Engineer: The target is the enhanced serine sensitivity protein SseB C-terminal domain-containing protein from Listeria monocytogenes: FLEEEMLNIKSGEQLSIGLPENVPRLLENNLITYFEKNQKINSAYLLQILRRQRDKSLLLVVDFNGGEDEFQRMVRELEMSITTEDIFEVISLDTDFSKEITEGKTPIYNKQ

The starting nanobody, numbered sequentially along its chain: EVQLVESGGGLVQAGGSLRLSCVASGITNPFKLAAWYRQPPGNERDWVATIIFGDTRYADSVKGRFTVSRDNAKNTLYLQMNSLEPEDTATYYCWDIINNIWGQGTLVTVSS

Predicted starting complex, target first:
């Protein structure tokens, strides 16, 4: 069962963001392995963006305890650690937008 | 300090081209969901283009003439405007939707 958040952008575009249905096990394992190595990551959510119902992008939302430069380094390291044919985007869990789209969802990683 | 600063506006002859820039500072990983708007003199602010997690959308009036793009390394959102018409005369604003920050605008004047 997917949970979706519908966003109505002023352009009239509807954007659906929710839990992905079919995440490759290798991708999930690679992500979790990276998160366990980076002490600045408190939690992470893996979401799916649906534009026009057939265009899919993966969205990672990260609760990150570091500065801008450290966040960008994390993004580069993640991109090198994974292989995916989907567009892969990373944002921080520090805005009203990112908190809204993750509310009530189960993260794929919580630091122990 | 968090801010967006537009630049690149000016006076141009009809049929000409301009490239607008919007530079973000103090924002982690900007322009994942962002837009360009314009306000013609004496009118309300109108939507121009949106970048939506790597995909793009355009208002019908600018489709095929304007291109939005992003340079993540420079924290910059661009609007390439070609085949400019007098009706394109407006103050152009960038908006980082996730971070809910607007720029101050840059004036574009297209003369016949």
């Amino acid at each position: 069962f997917l949970e979706e958040e519908m966003l109505n952008i002023k352009s009239g575009e509807q954007l659906s963001i929710g839990l992905p249905e079919n995440v490759p096990r290798l991708l999930e394992n690679n992500l979790i392995t990276y998160f366990e190595k980076n002490q600045k990551i408190n939690s992470a959510y893996l979401l799916q963006i649906l534009r026009r119902q057939r265009d899919k992008s993966l969205l990672l939302v990260v609760d990150f305890n570091g500065g801008e430069d450290e966040f960008q380094r994390m993004v580069r390291e993640l991109e090198m650690s994974i292989t995916t044919e989907d567009i892969f985007e990373v944002i921080s869990l520090d805005t009203d937008f990112s908190k809204e789209i993750t509310e009530g969802k189960t993260p794929i990683y919580n630091k122990q | 300090e968090v801010q967006l600063v537009e630049s690149g506006g000016g006076l141009v002859q009809a049929g000409g081209s301009l490239r607008l820039s919007c530079v973000a500072s103090g924002i982690t990983n900007p322009f994942k969901l962002a837009a360009w708007y314009r306000q013609p003199p004496g009118n309300e602010r109108d939507w121009v283009a949106t970048i939506i997690f790597g995909d793009t959308r355009y208002a019908d009036s600018v489709k095929g003439r304007f291109t939005v793009s992003r340079d993540n390394a420079k924290n910059t959102l661009y609007l390439q405007m070609n085949s400019l018409e007098p009706e394109d005369t407006a103050t152009y604003y960038c908006w980082d939707i996730i971070n809910n920050i607007w720029g101050q605008g840059t004036l574009v004047t297209v003369s016949s």

All structures and binding effects here are computed, and would take experiments to confirm.

What does Phe53→Leu do in the binder's CDR2?

Analyst: Predicted binding is reduced. Neither version can be placed reliably on the target, so contacts offer no explanation. The starting design remains the current lead.

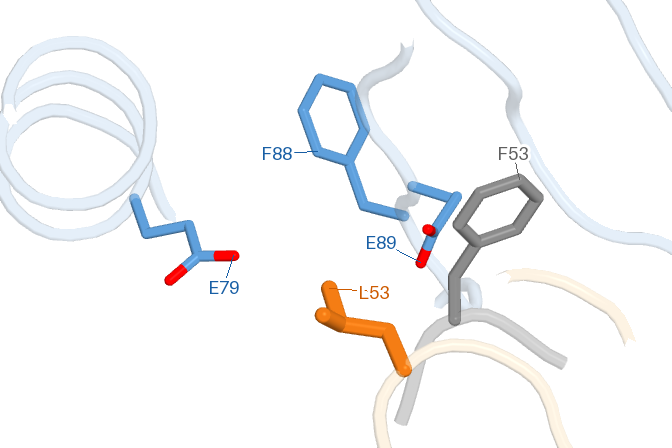
Phe53→Leu near target Glu79, Phe88 and Glu89, with the old binder overlaid on the new pose (old side chain gray, new orange, target blue). Dashes in these pictures mark polar contacts in a single prediction; the discussion ignores those that don't recur across predictions.

Engineer: What about Asn29→Ser in CDR1 with Asp55→Asn in CDR2?

Analyst: Predicted binding is far stronger, making this the current lead. A defined pose emerges: Ser29 rests against target Ile91 and hydrogen-bonds to the backbone of Ser92, while Asn55 meets the target's Asp55 and hydrogen-bonds to its Ser57. Removing a negative charge beside that aspartate may help, but neither substitution can be credited alone.

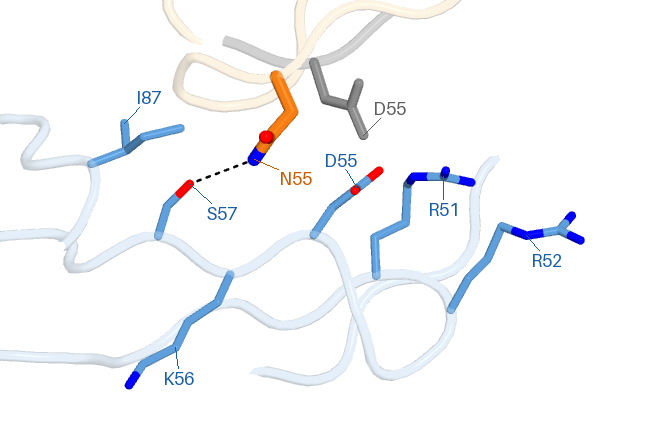
Binder Asp55→Asn with target Arg51, Asp55 and Ser57.

Engineer: And reversing a CDR2 charge with Arg57→Glu?

Analyst: Predicted affinity holds about level, so the lead stays. Arginine forms a salt bridge with target Glu13 but sits near Arg51 and Arg52. Glutamate bridges to those arginines but sits near Glu13. Either charge apparently meets both attraction and repulsion.

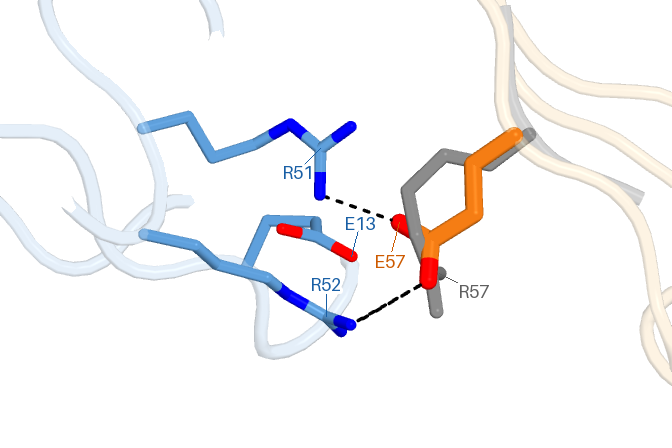
Arg57→Glu with target Glu13, Arg51 and Arg52.

Engineer: How does the binder fare with Asn55→Glu?

Analyst: Predicted affinity falls, and Asn55 stays. Glutamate gains a salt bridge to target Arg51, but loses the Ser57 hydrogen bond and brings negative charge near target Asp55. The binder's Thr28 and Ser29 also lose their hydrogen bonds, so the cost may extend to CDR1.

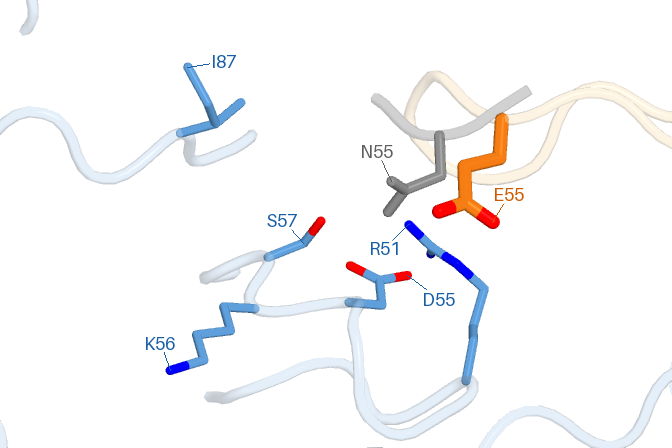
Asn55→Glu with target Arg51, Asp55 and Ser57.

Engineer: Suppose Thr28→Asp in CDR1 accompanies Gly54→Tyr in CDR2?

Analyst: This variant is far less likely to bind, by the model, and is dropped. In the lead, Thr28 touches target Phe71 and Ser92 and hydrogen-bonds to Asp94, while Gly54 skims Ile87 and Glu89. The variant has no dependable pose. Repulsion from Asp94 or crowding by tyrosine could be responsible.

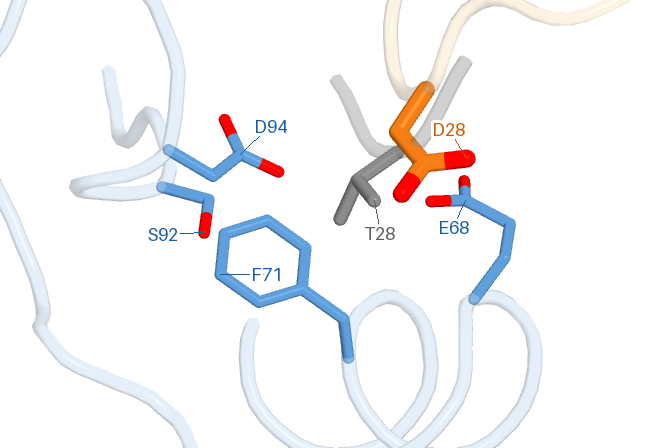
Thr28→Asp with target Glu68, Phe71, Ser92 and Asp94.

Engineer: What about Thr28→Ile?

Analyst: Predicted binding is essentially unchanged, and the lead stands. Isoleucine keeps the contact with target Phe71 and trades threonine's hydrogen bond to Asp94 for a backbone one to Gln72. The hydroxyl seems dispensable.

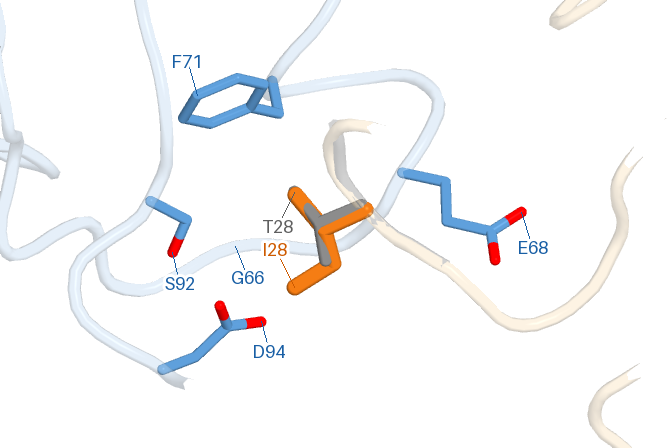
Thr28→Ile with target Phe71, Ser92 and Asp94.

Engineer: And Asn55→Glu together with Arg57→Glu?

Analyst: The pair is expected to hurt and is not kept. The glutamates bridge to target Arg51 and Arg52, but lie near its Asp55 and Glu13. Hydrogen bonds from the binder's Thr28, Ser29 and Phe53 disappear. Given the single substitutions, Glu55 is the likelier cause.

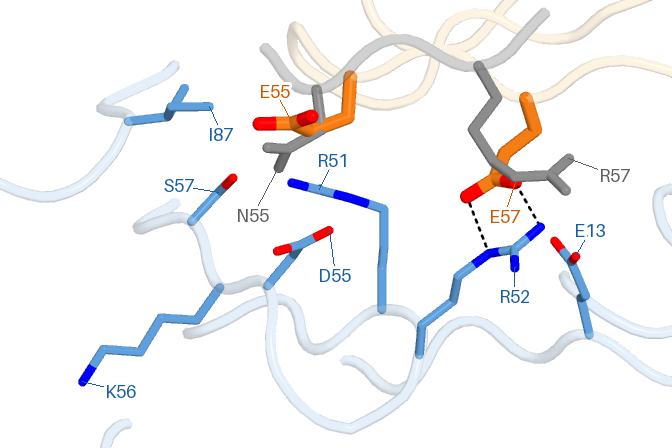
Asn55→Glu and Arg57→Glu with target Glu13, Arg51, Arg52 and Asp55.

Engineer: What happens with Leu33→Arg in CDR1?

Analyst: Predicted affinity falls sharply, so Leu33 stays. Leucine lies against target Ile9, whereas with arginine the binder finds no convincing placement. A long, charged side chain probably suits that hydrophobic contact poorly.

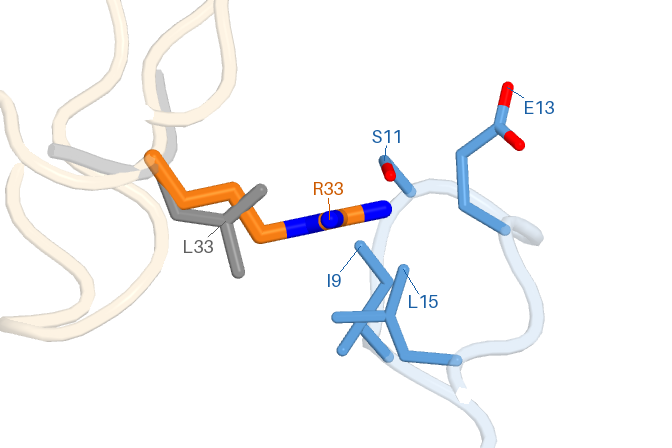
Leu33→Arg overlaid on the earlier design's pose, with target Ile9, Ser11, Glu13 and Leu15.

Engineer: And Gly26→Leu, also in CDR1?

Analyst: Predicted binding is about the same, leaving the lead in place. Both residues only graze target Glu68, so the added side chain seems to find little to hold.

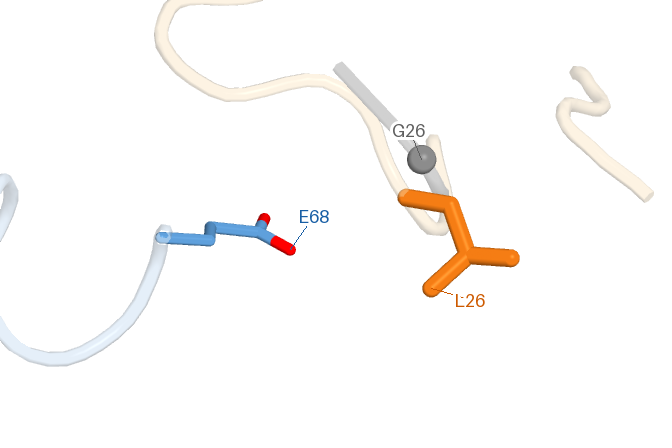
Gly26→Leu with target Glu68.

Engineer: How about Thr28→Ile with Ile97→Gln in CDR3?

Analyst: Predicted binding is weaker, and the pair is set aside. Ile28 touches target Phe71 and Ser92, while position 97 shifts from brushing Lys10 and Ser11 to brushing Ile9. The binder's Ile52, Arg57 and Trp95 lose contacts, though others form. Since Ile28 alone is neutral, suspicion falls on Gln97, whose own slight contacts explain little.

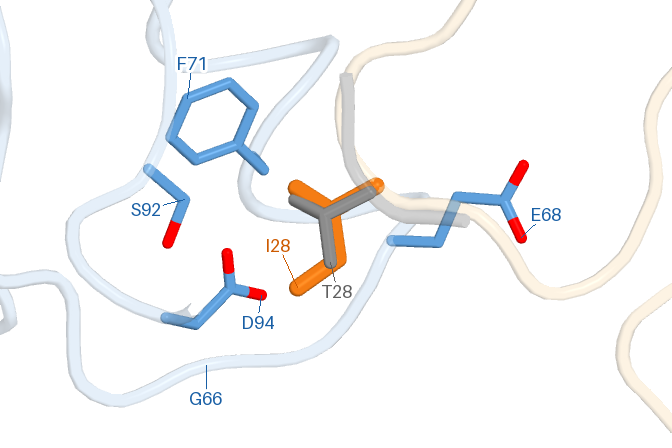
Thr28→Ile with target Glu68, Phe71, Ser92 and Asp94.

Engineer: What does the binder's Asn55→Gly do?

Analyst: Predicted binding is greatly reduced, so asparagine stays. Glycine has no side chain to meet target Asp55 and Ser57, and the pose becomes uncertain. It may also loosen the loop. Simply lacking a negative charge here appears insufficient.

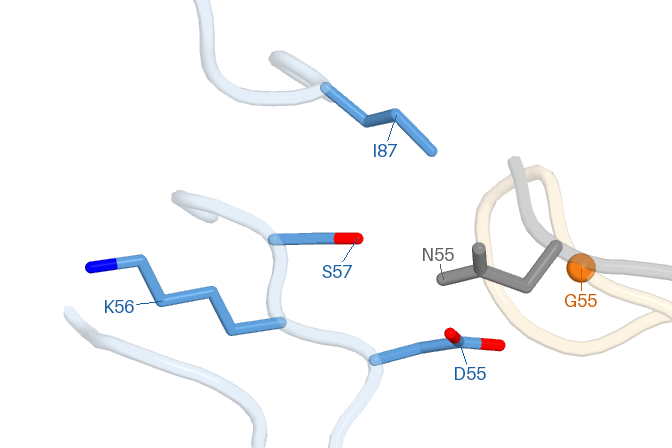
Asn55→Gly with target Asp55, Lys56, Ser57 and Ile87.

Engineer: And Gly26→Ala?

Analyst: Predicted affinity hardly moves, and Gly26 is retained. Alanine, like glycine and leucine, makes only glancing contact with target Glu68, suggesting a tolerant edge position.

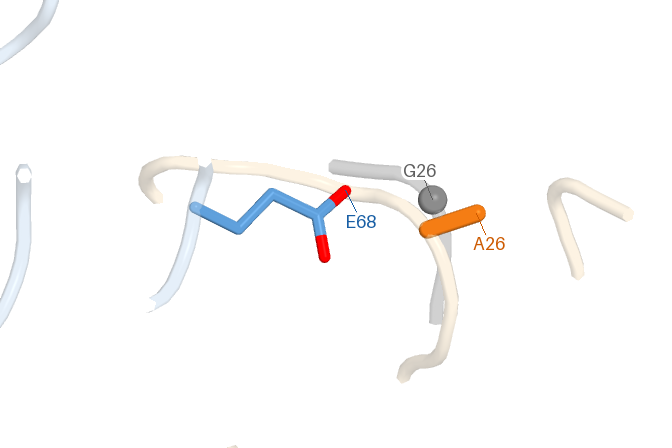
Gly26→Ala with target Glu68.

Engineer: What about Ile27→Leu in CDR1 with Gly54→Leu?

Analyst: That is expected to hurt badly, so the lead holds. Position 27 loses its backbone hydrogen bond to target Glu68. Leu54 presses against target Ile87 and Glu89, but its neighbours Phe53 and Asn55 lose their hydrogen bonds to target Ser57. Bulk at 54 may displace CDR2, though Leu27 could share the blame.

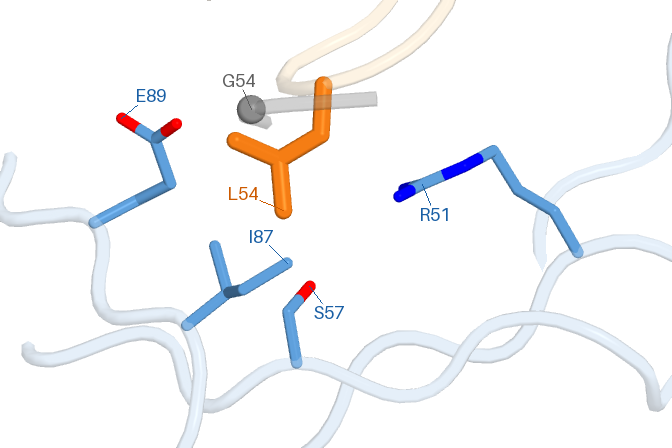
Gly54→Leu with target Arg51, Ser57, Ile87 and Glu89.

Engineer: Take Thr28→Ile, Ile52→Ala in CDR2 and Asn100→Glu in CDR3 together.

Analyst: Predicted binding is improved, and this becomes the current lead. Ile28 gives up the hydrogen bond to target Asp94 but spreads across Gly67, Glu68, Phe71 and Ser92. Position 52 loses contact with target Glu13 and Leu15, while the backbones of Ala52 and Phe53 hydrogen-bond to Arg51. The binder's Asn55 leaves target Asp55 and Ser57 and rests against Arg51. Position 100 moves from target Lys10 to near Asp96, a like charge and no obvious benefit. This variant cannot apportion the credit.

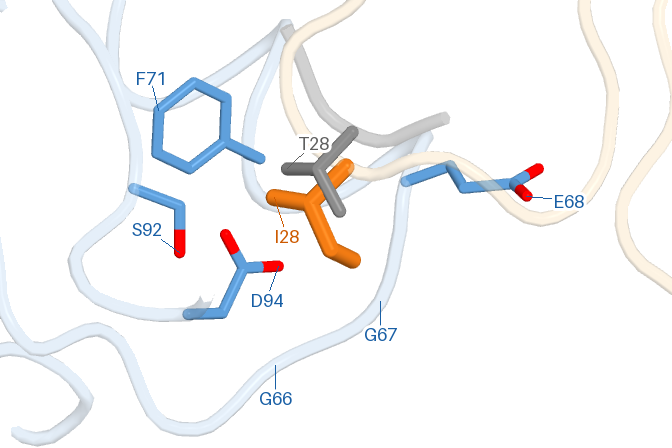
Thr28→Ile with target Gly67, Glu68, Phe71 and Ser92.

Engineer: What about Ser29→Tyr with Asn55→Trp?

Analyst: Predicted binding is much weaker, and both are discarded. In the lead, Ser29 nestles against target Phe71 and Ile91 and hydrogen-bonds to the Ser92 backbone, while Asn55 touches Arg51. With the aromatic residues, no trustworthy pose remains. Either may be too large.

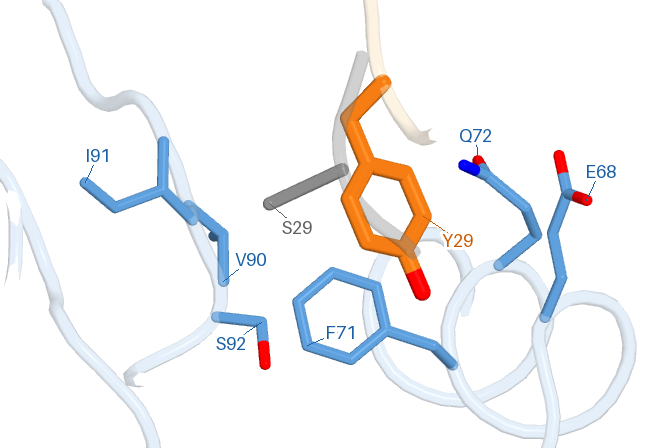
Ser29→Tyr with target Phe71, Ile91 and Ser92.

Engineer: And Arg57→Glu on this lead?

Analyst: Predicted binding is practically unchanged, so Arg57 stays. Arginine lies against target Glu13, and glutamate puts a like charge near it without evident cost. Charge seems to matter little here.

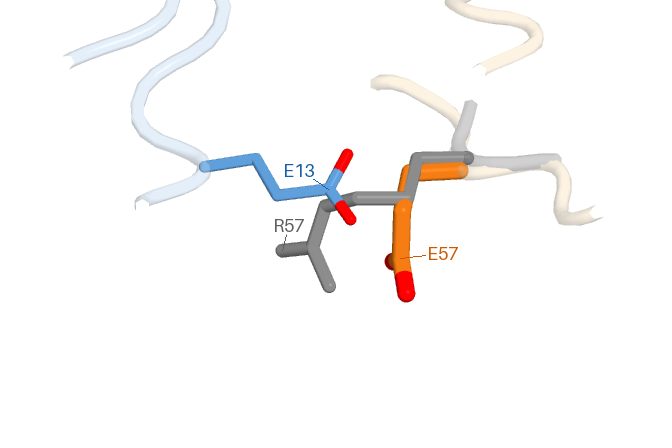
Arg57→Glu with target Glu13.

Engineer: How does Lys32→Ala in CDR1 fare?

Analyst: Predicted affinity rises, making this the current lead. Lysine forms a salt bridge with target Glu89 and touches Ile91, whereas alanine simply sits against Glu89. The lost contacts don't explain the gain; perhaps confining a long, charged side chain costs more than the bridge repays.

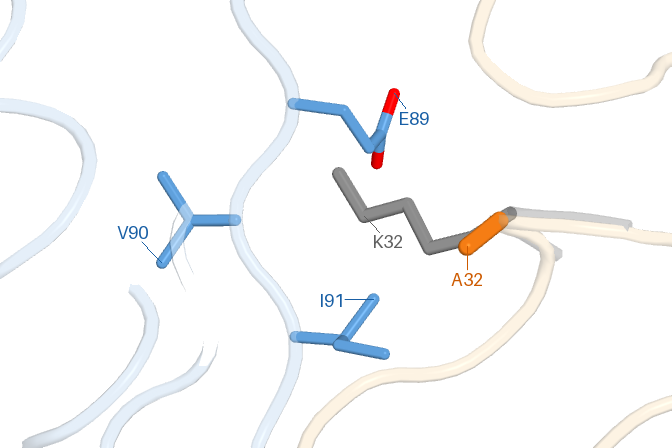
Lys32→Ala with target Glu89, Val90 and Ile91.

Engineer: And Ala52→Ile?

Analyst: The variant is less likely to bind, by the model, so Ala52 stays. Isoleucine reaches target Ile9, Glu13 and Leu15, but the backbone hydrogen bonds from positions 52 and 53 to target Arg51 vanish. Alanine may let the loop settle closer, and probably contributes to the triple substitution's gain.

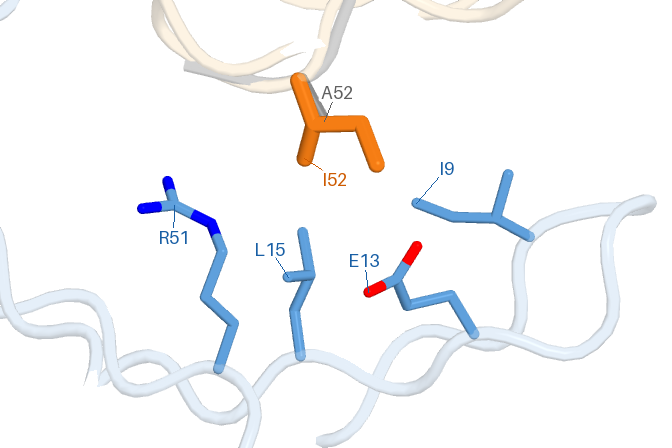
Ala52→Ile with target Ile9, Glu13, Leu15 and Arg51.

Engineer: Which design is best overall?

Analyst: The one carrying Thr28→Ile, Asn29→Ser, Lys32→Ala, Ile52→Ala, Asp55→Asn and Asn100→Glu. Its predicted binding is far stronger than the start's, with moderate confidence in the interface: EVQLVESGGGLVQAGGSLRLSCVASGIISPFALAAWYRQPPGNERDWVATIAFGNTRYADSVKGRFTVSRDNAKNTLYLQMNSLEPEDTATYYCWDIINEIWGQGTLVTVSS

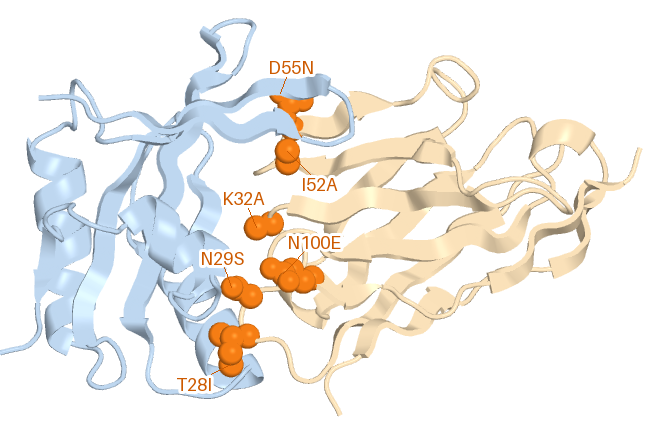
The final complex, target pale blue and binder pale orange, with side chains that differ from the start as orange spheres.

Engineer: So what does this target want from a binder?

Analyst: The predictions favor an interface carried mainly by CDR1 and CDR2. In CDR1, isoleucine or threonine at 28 and a small serine at 29 suit the target surface around Phe71, Ile91 and Ser92. Alanine suits 32, and hydrophobic Leu33 meets target Ile9.

In CDR2, they favor a small residue at 52, with backbone hydrogen bonds to target Arg51, and neutral, polar asparagine at 55. Aromatic Phe53 lies among target Leu15, Ile49, Leu59 and Phe97. Support comes from the binder's Ile98 against target Phe97 and its framework Arg70 bridging to target Glu89. Binder positions 26 and 57 tolerate the changes tried.

The predictions argue against arginine at 33, isoleucine at 52, and glutamate or glycine at 55. Aspartate at 28, leucine at 27, glutamine at 97 and bulk at 29, 54 or 55 are suspect, though seen only in combinations. Here, an extra salt bridge or a larger side chain is no assurance of stronger predicted binding.